The target was a dienelactone hydrolase domain-containing protein.

Target sequence: MEEFQVDGGKMTAYLAAPERGEGPGVLVLHTWWGLTDFFKSFCDRLAGEGFVVLAPDLYHGATTATIEQAKRLRSKVDRSQVRKEIIAAADALRSHPYVRGDRFATVGFSLGAYWALWLVESRPSDIAAVVLFYGKRAGDYSGTQARFLGHFAERDEFESLPAVRKVEKQMQTAGKQVTFHIYPDTGHWFFEADRSEAYHPTAAQLAWERTVAFLHDHLGS

Starting binder sequence: GVSFKNKKLAKKLADEIILIFYDYVEGLLTAIQYDDKFEKIEKENGIEIGINTEALTIKFSDGEVRFTRKEMERIYKKAKKRRDQ

Structure prediction before any mutation:
């Protein structure tokens, strides 16, 4: 965990770097579960693929496994402060001694996918690639050259397929390079191995392979 | 500081914003509805919304207007009563 200053106090983030010590940057934005061990392990896996990965702790050490507690934790977190913290983490990643290249990628899960899309709208020149896991946002992405990859559940009680397809079409109509995959027989959180009732190993492995390939194709220029 | 026009707008918007917040807290809104509603208000009015259990802050280009937890609770009761009529 690394500490850094942000307007409104200190924050921490999990850093994972490749064994060689340098590579393109990836910003990882966790779910409303908090920065759990799953997301730290995800960062470690990406670092094993050659990326320098930073995951800000937007919930300041708090984690939960229940929807009721997740809603309560989220109600304690100020949206304006989250924006400041995400920007601070993006700046810390861009300036990190291990990070190579002019632009970084962001990977977001559920609530974190919403924030990843907010970030690319807010900092359109800084981001080369956006990866979304079962989360979306309606926004204006005309200012970015970023490419978009999405992983969505077939039976998602939080993200309807028609709404997901509408966002995909809006992006395509706006000239964005976007690919949204729908995973059969999956629900929300299907990628998260620590959520045994939702976890879908086959879909998760395919989403991982697609993510790694996408990041390699679009980072490092 | 904040103009009289923006102070008046903040008071008007506070009803809607606080209803959305407590509807989410009480389980009446999904996470998707919560974020979408706030973003719509922000874009339509050129503002930024900061809200948690302790305060609402509505930020304009010329300053911000803050509502305390107690003010939020009073506004919620009044706004909910009007909506339910």
């Amino acid at each position: 965990m690394e500490e850094f200053q942000v307007d409104g106090g200190k924050m921490t983030a999990y850093l994972a770097a490749p064994e060689r010590g340098e590579g393109p940057g990836v910003l990882v934005l966790h779910t409303w579960w908090g920065l759990t061990d799953f997301f730290k392990s995800f960062c470690d896996r990406l670092a094993g693929e050659g990326f320098v990965v930073l995951a800000p702790d937007l919930y300041h050490g708090a984690t939960t496994a229940t929807i009721e507690q997740a809603k309560r934790l989220r109600s304690k977190v100020d949206r304006s402060q989250v924006r400041k913290e995400i920007i601070a983490a993006a700046d810390a990643l861009r300036s990190h001694p291990y990070v190579r290249g002019d632009r970084f990628a962001t990977v977001g899960f559920s609530l974190g996918a919403y924030w990843a899309l907010w970030l690319v709208e807010s900092r359109p020149s800084d981001i080369a690639a956006v990866v979304l896991f079962y989360g979306k946002r309606a926004g204006d992405y005309s200012g970015t050259q970023a490419r978009f990859l999405g992983h969505f559940a077939e039976r998602d009680e939080f993200e309807s397929l028609p709404a997901v397809r509408k966002v995909e079409k809006q992006m395509q109509t706006a000239g964005k390079q976007v690919t949204f995959h729908i995973y059969p027989d999956t629900g929300h959180w299907f990628f998260e191995a620590d959520r045994s009732e939702a976890y879908h190993p086959t879909a998760a492995q395919l989403a991982w392979e697609r993510t790694v390939a996408f990041l390699h194709d679009h980072l490092g220029s | 500081g904040v103009s009289f026009k923006n102070k008046k707008l903040a008071k008007k918007l506070a009803d809607e914003i606080i209803l959305i917040f407590y509807d989410y807290v009480e389980g009446l809104l999904t996470a998707i509805q919560y974020d979408d509603k706030f973003e719509k208000i922000e874009k339509e009015n050129g503002i930024e919304i900061g809200i948690n259990t302790e305060a609402l802050t509505i930020k304009f280009s010329d300053g911000e207007v803050r509502f305390t937890r107690k003010e939020m609770e009073r506004i919620y009761k009044k706004a909910k009563k009007r909506r339910d009529q």

All structures were computed rather than measured, so every effect on binding described here is a prediction.

The Tyr24His+Gly50His mutant was predicted to bind far worse than the starting design, which remained the incumbent. Binder Tyr24, in the first helix, had rested against target Lys71 and Arg74, while Gly50, in the first strand, had grazed target Asp78 and Ser80. The mutant could not be placed reliably on the target. Lost packing or crowding at the strand may have been responsible, but the two changes were not separated.

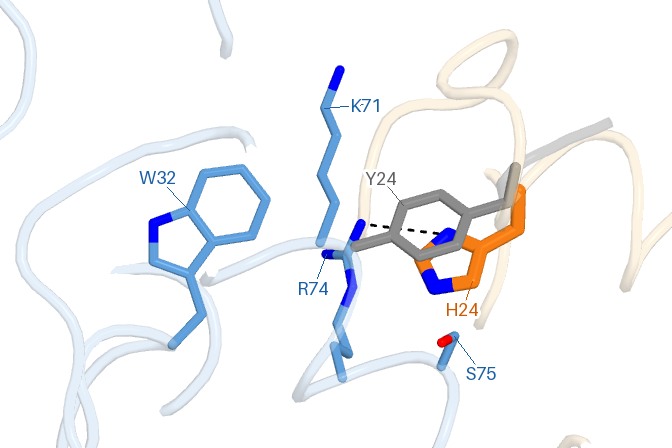
Tyr24His, with the old side chain in gray, the new one in orange, and target Trp32, Lys71, Arg74 and Ser75 in blue. Each close-up shows one of several predicted models, with close polar atoms joined by dashes; the discussion ignores those that don't recur across predictions.

Thr53Gly came out behind in the prediction. This binder loop residue had packed against target Ser75 and shared a main-chain hydrogen bond with it, and with glycine the binding mode became uncertain. Since glycine can form the same bond, added loop flexibility was a plausible cause.

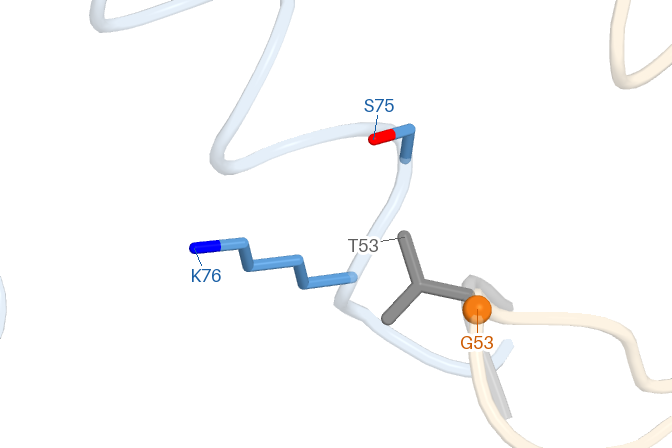
Thr53Gly beside target Ser75 and Lys76.

Glu42Gln was predicted to destabilize the complex severely. From the binder's second helix, Glu42 had formed salt bridges with target Arg79 and Arg83, and no dependable arrangement emerged without it. Glutamine has nearly the same shape but is neutral, which suggested that the arginine pair needed a negative partner.

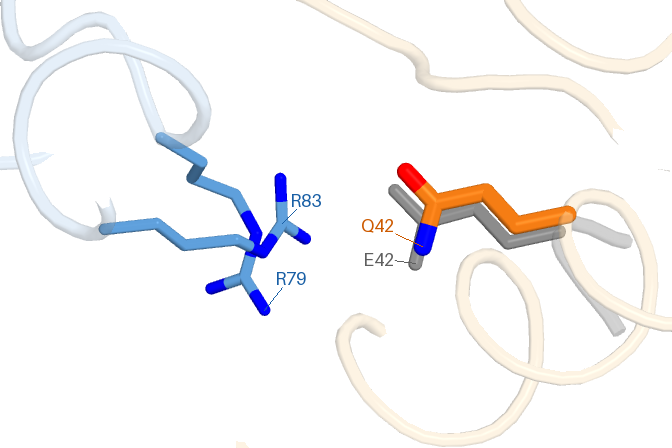
Glu42Gln with target Arg79 and Arg83.

Ile32Ser+Asn52Asp came out about level with the incumbent in the prediction and was not kept. Binder position 32 exchanged packing against target Phe158 and Glu159 for a hydrogen bond to Lys136. In the first strand, Asp52 still lay against target Lys76 and Asp78 but lacked the asparagine's hydrogen bond to the Lys76 backbone, while binder Ile51 gained a backbone hydrogen bond to Asp78. The gains and losses may have canceled.

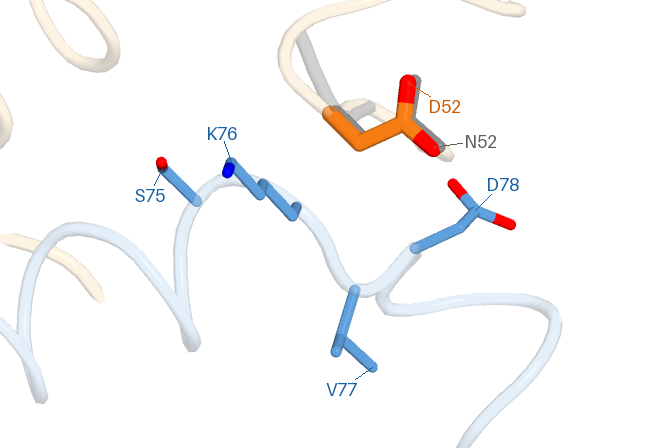
Asn52Asp alongside target Ser75, Lys76, Val77 and Asp78.

The Glu39Trp+Ile51Leu mutant was expected to be a weaker binder. Binder Glu39 had made a hydrogen bond to target Tyr114 and a salt bridge with Arg137, whereas tryptophan only leaned on Arg137, Ala138 and Gly139. The bridge from binder Lys43 to target Glu121 also disappeared. Leu51 added backbone hydrogen bonds to target Asp78 and Arg79, apparently too little to offset the lost charge pairs.

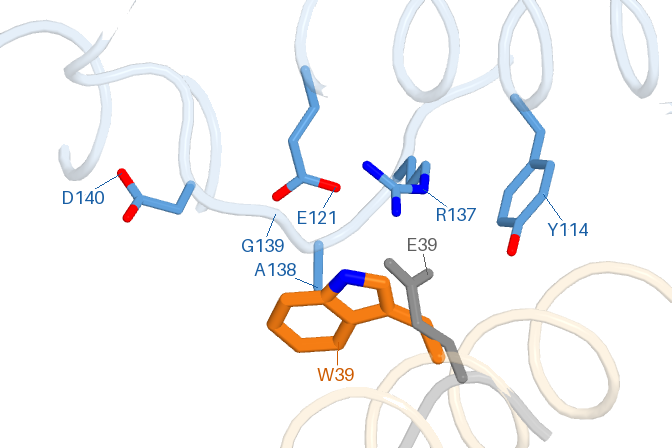
Glu39Trp near target Tyr114, Glu121 and Arg137 through Asp140.

By the model, Tyr24Glu+Thr53Ser was much less likely to bind. The original residues had packed against target Lys71, Arg74 and Ser75, and the mutant had no well-defined position on the target. An acid near two basic residues might have seemed a good match, but it did not suffice here, and neither change could be blamed alone.

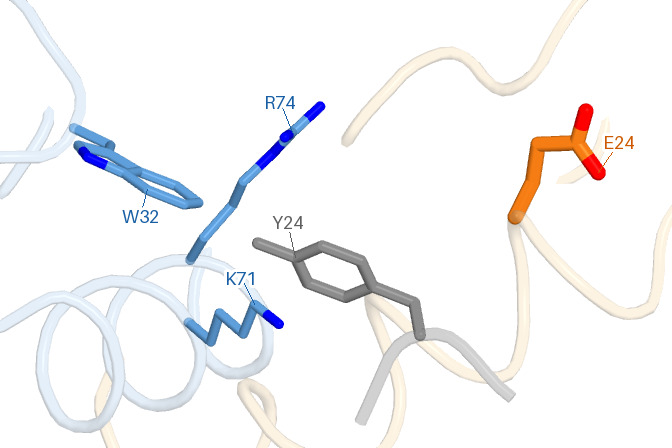
Tyr24Glu, overlaid on the incumbent's pose, with target Trp32, Lys71 and Arg74.

Asn52Ser was predicted to bind better and became the incumbent. Serine kept the packing against target Lys76 and Asp78 but gave up the hydrogen bond to the Lys76 backbone. Binder Ile51 gained a backbone hydrogen bond to target Asp78, and binder Glu39 settled against target Tyr114 and away from the like charge of Glu121, although binder Glu48 lost its bridge to target Arg83. The smaller side chain may have let the strand seat more comfortably.

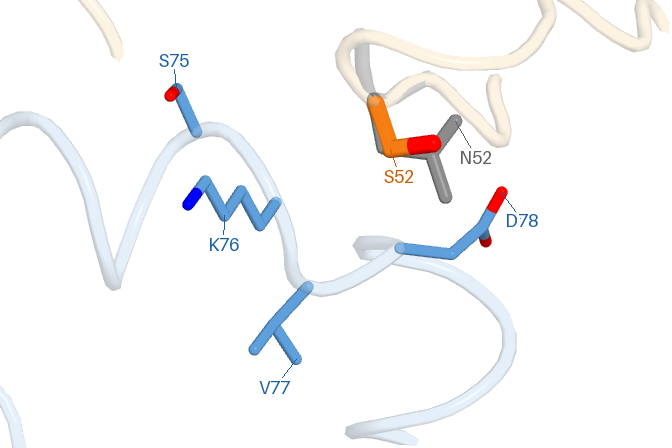
Asn52Ser next to the target segment from Ser75 to Asp78.

Tyr24Phe+Glu42Asp fell far behind the new incumbent in the prediction. Phenylalanine removed a hydroxyl from the ring facing target Lys71 and Arg74, and aspartate shortened the acid that had bridged target Arg79 and Arg83. No trustworthy complex was obtained, so insufficient reach at position 42 was only one possible reading.

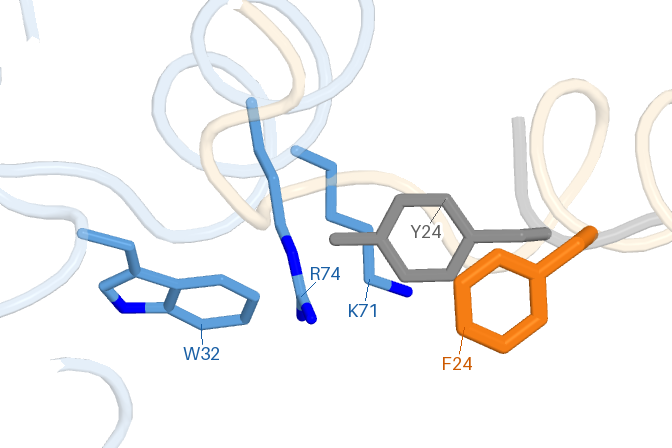
Tyr24Phe, superimposed on the incumbent's pose, near target Trp32, Lys71 and Arg74.

Phe21Trp+Glu42Asp was also predicted to bind far worse. Binder Phe21 had packed against target Ser75, and the mutant's placement was too uncertain to show whether a larger ring fitted there. The aspartate shared with the preceding mutant strengthened the suspicion that position 42 needed the length of glutamate as well as its charge.

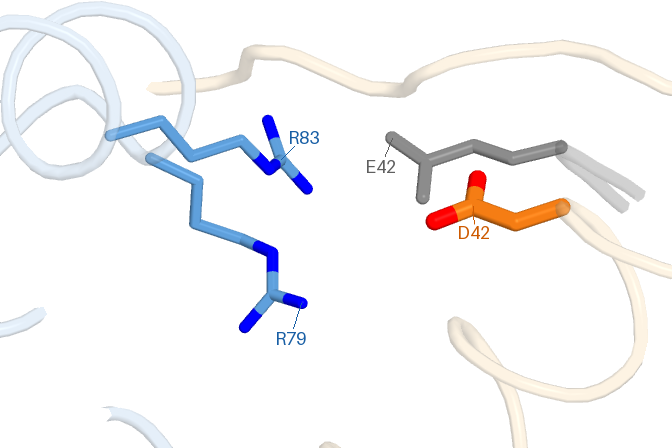
Glu42Asp opposite target Arg79 and Arg83.

Ser52Asp was predicted to destabilize the complex. Serine had touched both target Lys76 and Asp78, but aspartate retained only Lys76, perhaps because the two carboxylates repelled each other. Binder Glu39 also lost its packing against target Tyr114 and again approached Glu121. The restored bridge from binder Glu48 to target Arg83 evidently did not compensate.

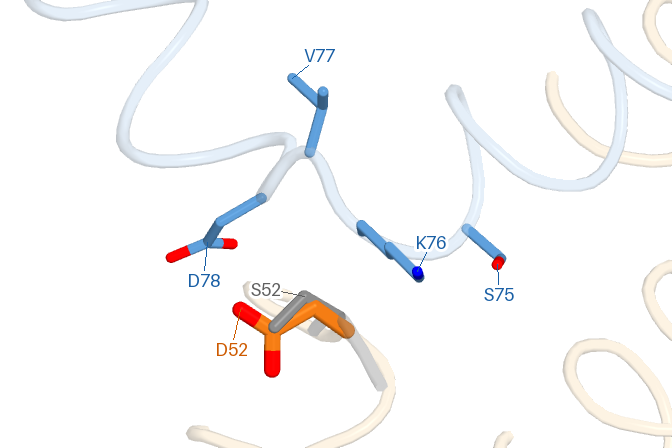
Ser52Asp with target Ser75, Lys76, Val77 and Asp78.

The Asp35His+Glu39Ile mutant was expected to be a much weaker binder. The two binder acids had formed salt bridges, Asp35 with target Arg74 and Arg79, and Glu39 with target Arg137. Histidine instead hydrogen-bonded to Arg79 and packed against it and target Tyr114 and Trp115, while isoleucine merely touched Tyr114. Packing seemed a poor substitute for charge pairing on this arginine-rich surface, though the share of each change was unknown.

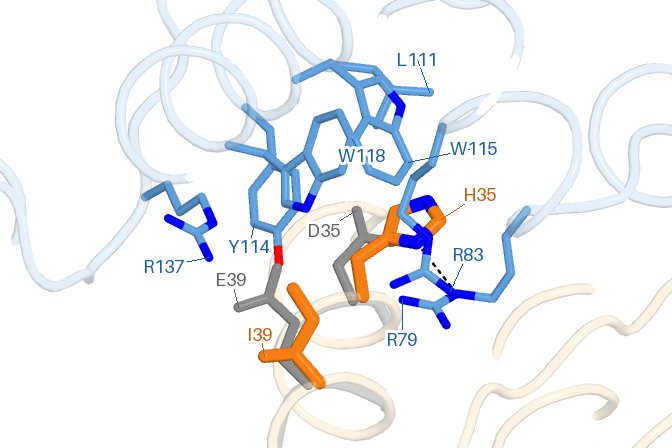
Asp35His+Glu39Ile among target Arg79, Tyr114, Trp115, Arg137 and their neighbors.

Tyr24Phe+Lys59Arg was predicted to bind about as well as the incumbent and was not carried forward. Phe24 preserved the packing against target Lys71 and Arg74. Arg59, in the binder's second strand, added a hydrogen bond to target Ser80 but remained near the like charge of Lys84. The tyrosine hydroxyl thus appeared dispensable, which further implicated Glu42Asp in the earlier pairing.

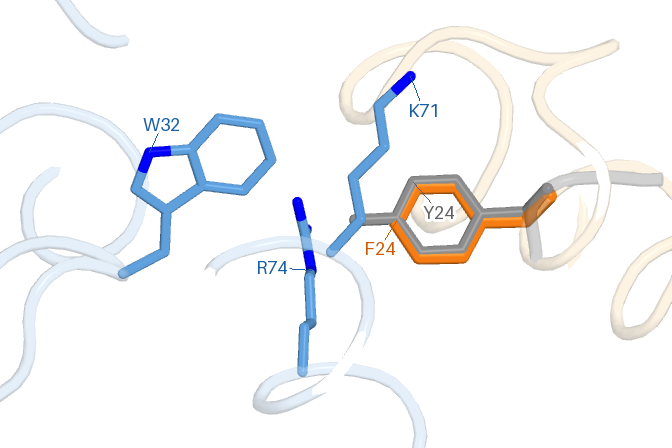
Tyr24Phe beside target Trp32, Lys71 and Arg74.

Ile32Phe+Thr53Ser left predicted binding essentially unchanged, and the incumbent stood. Phe32 touched target Glu159 but no longer Phe158. Ser53 lost the threonine's packing against target Ser75 yet kept the main-chain hydrogen bond, consistent with backbone geometry mattering more in this loop than the methyl group.

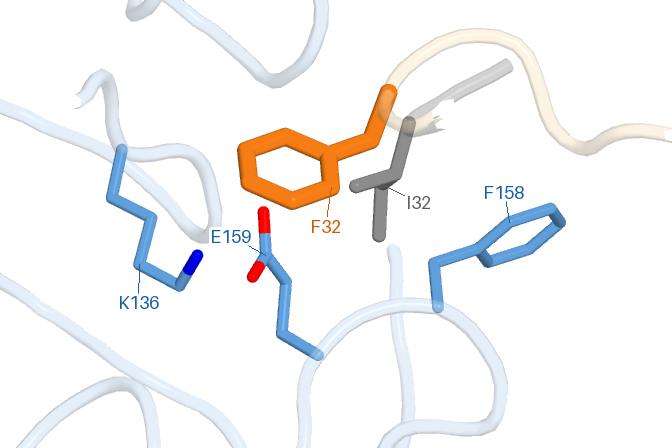
Ile32Phe near target Lys136, Phe158 and Glu159.

Glu42Leu made the design far less likely to bind, by the model. Leucine could form neither salt bridge with target Arg79 and Arg83, and the mutant found no convincing docked position. As with glutamine, loss of the carboxylate was the simplest explanation.

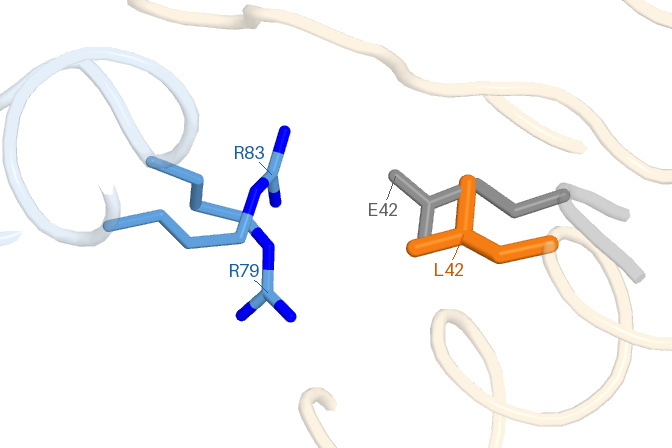
Glu42Leu facing target Arg79 and Arg83.

Phe38Asp came out far behind in the prediction. Binder Phe38, one helical turn from Glu42, had lain against target Arg79, and the mutant's binding mode was unresolved. An aromatic ring offers arginine a broad surface that aspartate cannot, and another acid between binder Asp35 and Glu42 may also have strained the helix.

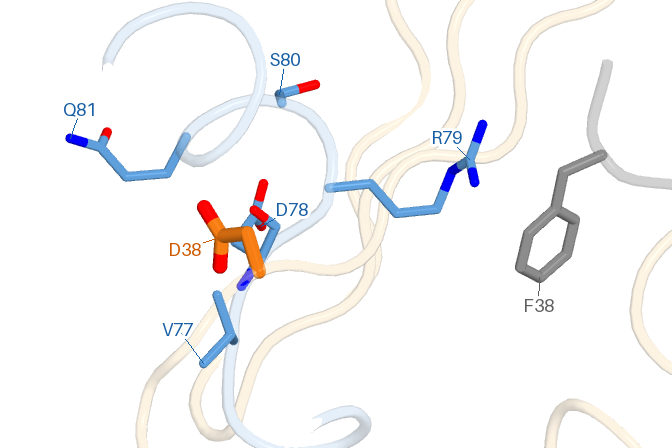
Phe38Asp, laid onto the incumbent's pose, with target Val77 through Gln81, including Arg79.

Tyr24Phe+Asp35Glu was predicted to stabilize the complex, and both changes joined Ser52 in the incumbent. Glu35 kept the salt bridges with target Arg74 and Arg79 and the packing against Tyr114, adding a backbone hydrogen bond to Tyr114 and contact with Trp115. Phe24 now reached target Trp32 as well as Lys71 and Arg74. Binder Thr30 gained contact with target Phe158, and binder Ala31 with target Trp32 and Leu111. Because Phe24 had appeared in a neutral mutant, the longer acid was the likelier contributor, although it was not tested alone.

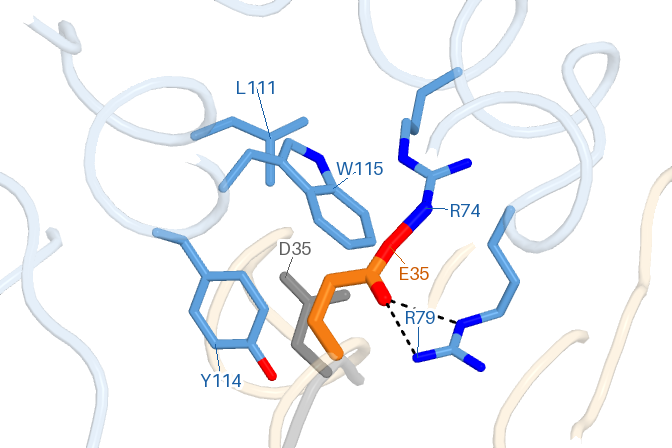
Asp35Glu among target Arg74, Arg79, Leu111, Tyr114 and Trp115.

Phe24Asn was about as likely to bind as the incumbent, by the model, and phenylalanine was retained. Asparagine replaced the ring's packing against target Trp32, Lys71 and Arg74 with a hydrogen bond to Arg74, while binder Glu35 lost its bridge to that arginine. An aromatic residue therefore seemed unnecessary at position 24, at least in this background.

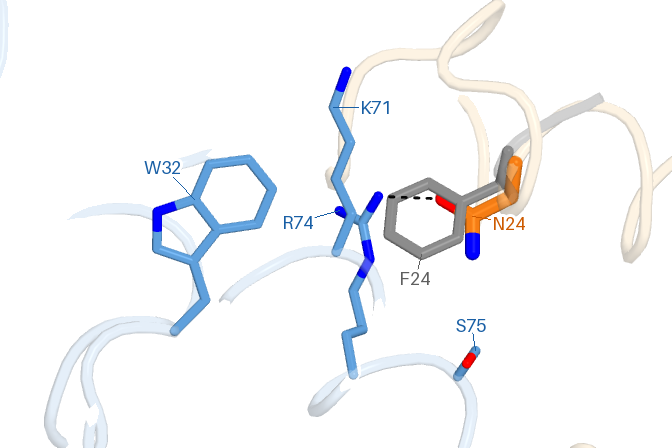
Phe24Asn with target Trp32, Lys71, Arg74 and Ser75.

The Tyr34Ser+Asp36Glu mutant was expected to be a much stronger binder and became the incumbent. Binder Tyr34 had only brushed target Arg74, and Asp36 had scarcely reached target Tyr114. Ser34 now hydrogen-bonded to Arg74, and Glu36 formed a salt bridge with target Lys136. Binder Ala31 gained a backbone hydrogen bond to Arg74, and binder Ile32 met target Leu111, although binder Glu39 lost a bridge to target Arg83 and its packing against Tyr114. Removing a bulky ring and lengthening an acid may together have improved the fit of the helix, but neither effect was isolated.

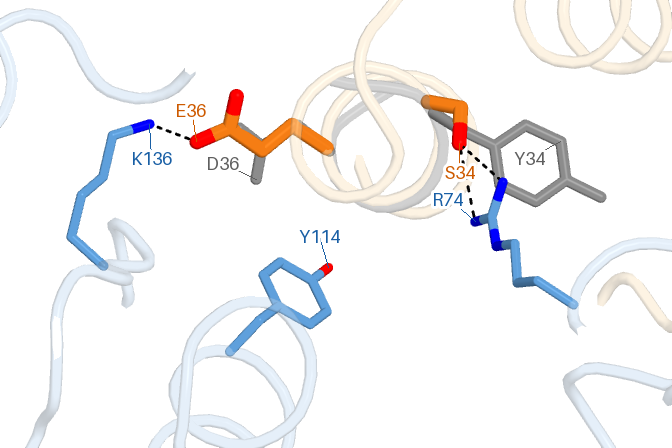
Tyr34Ser+Asp36Glu with target Arg74, Tyr114 and Lys136.

The best design overall carried Tyr24Phe+Tyr34Ser+Asp35Glu+Asp36Glu+Asn52Ser. It was predicted to bind far better than the starting design, with a confidently modeled interface.

Final binder sequence: GVSFKNKKLAKKLADEIILIFYDFVEGLLTAIQSEEKFEKIEKENGIEIGISTEALTIKFSDGEVRFTRKEMERIYKKAKKRRDQ

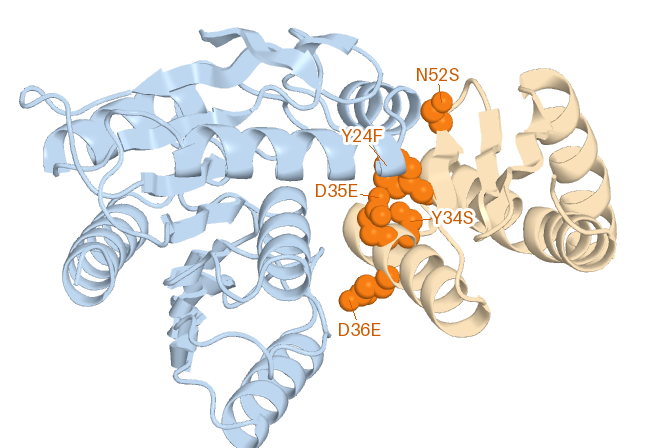
The whole final complex, with the target in pale blue, the binder in pale orange and the side chains that differ from the start as orange spheres.

Taken together, the predictions favored an acidic second helix matched to the target's basic side chains. The clearest requirement was glutamate at binder position 42, facing target Arg79 and Arg83. The best design also used glutamate at 35 for target Arg74 and Arg79, at 36 for Lys136 and at 39 for Arg137, with binder Phe38 against Arg79 and a small hydrogen-bonding serine at 34 beside Arg74. Along the target stretch from Ser75 to Asp78, the predictions favored serine at binder position 52 and a residue at 53 that preserved the main-chain hydrogen bond, such as threonine or serine. Binder positions 24 and 32 were more permissive, accepting certain aromatic and neutral polar residues.

The predictions disfavored neutralizing Glu42, and probably shortening it, as well as aspartate at 38 or 52 and glycine at 53. Trading the acids at 35 and 39 for packing residues, or placing histidine or glutamate at 24 or histidine at 50, also looked best avoided, although that evidence came only from paired changes.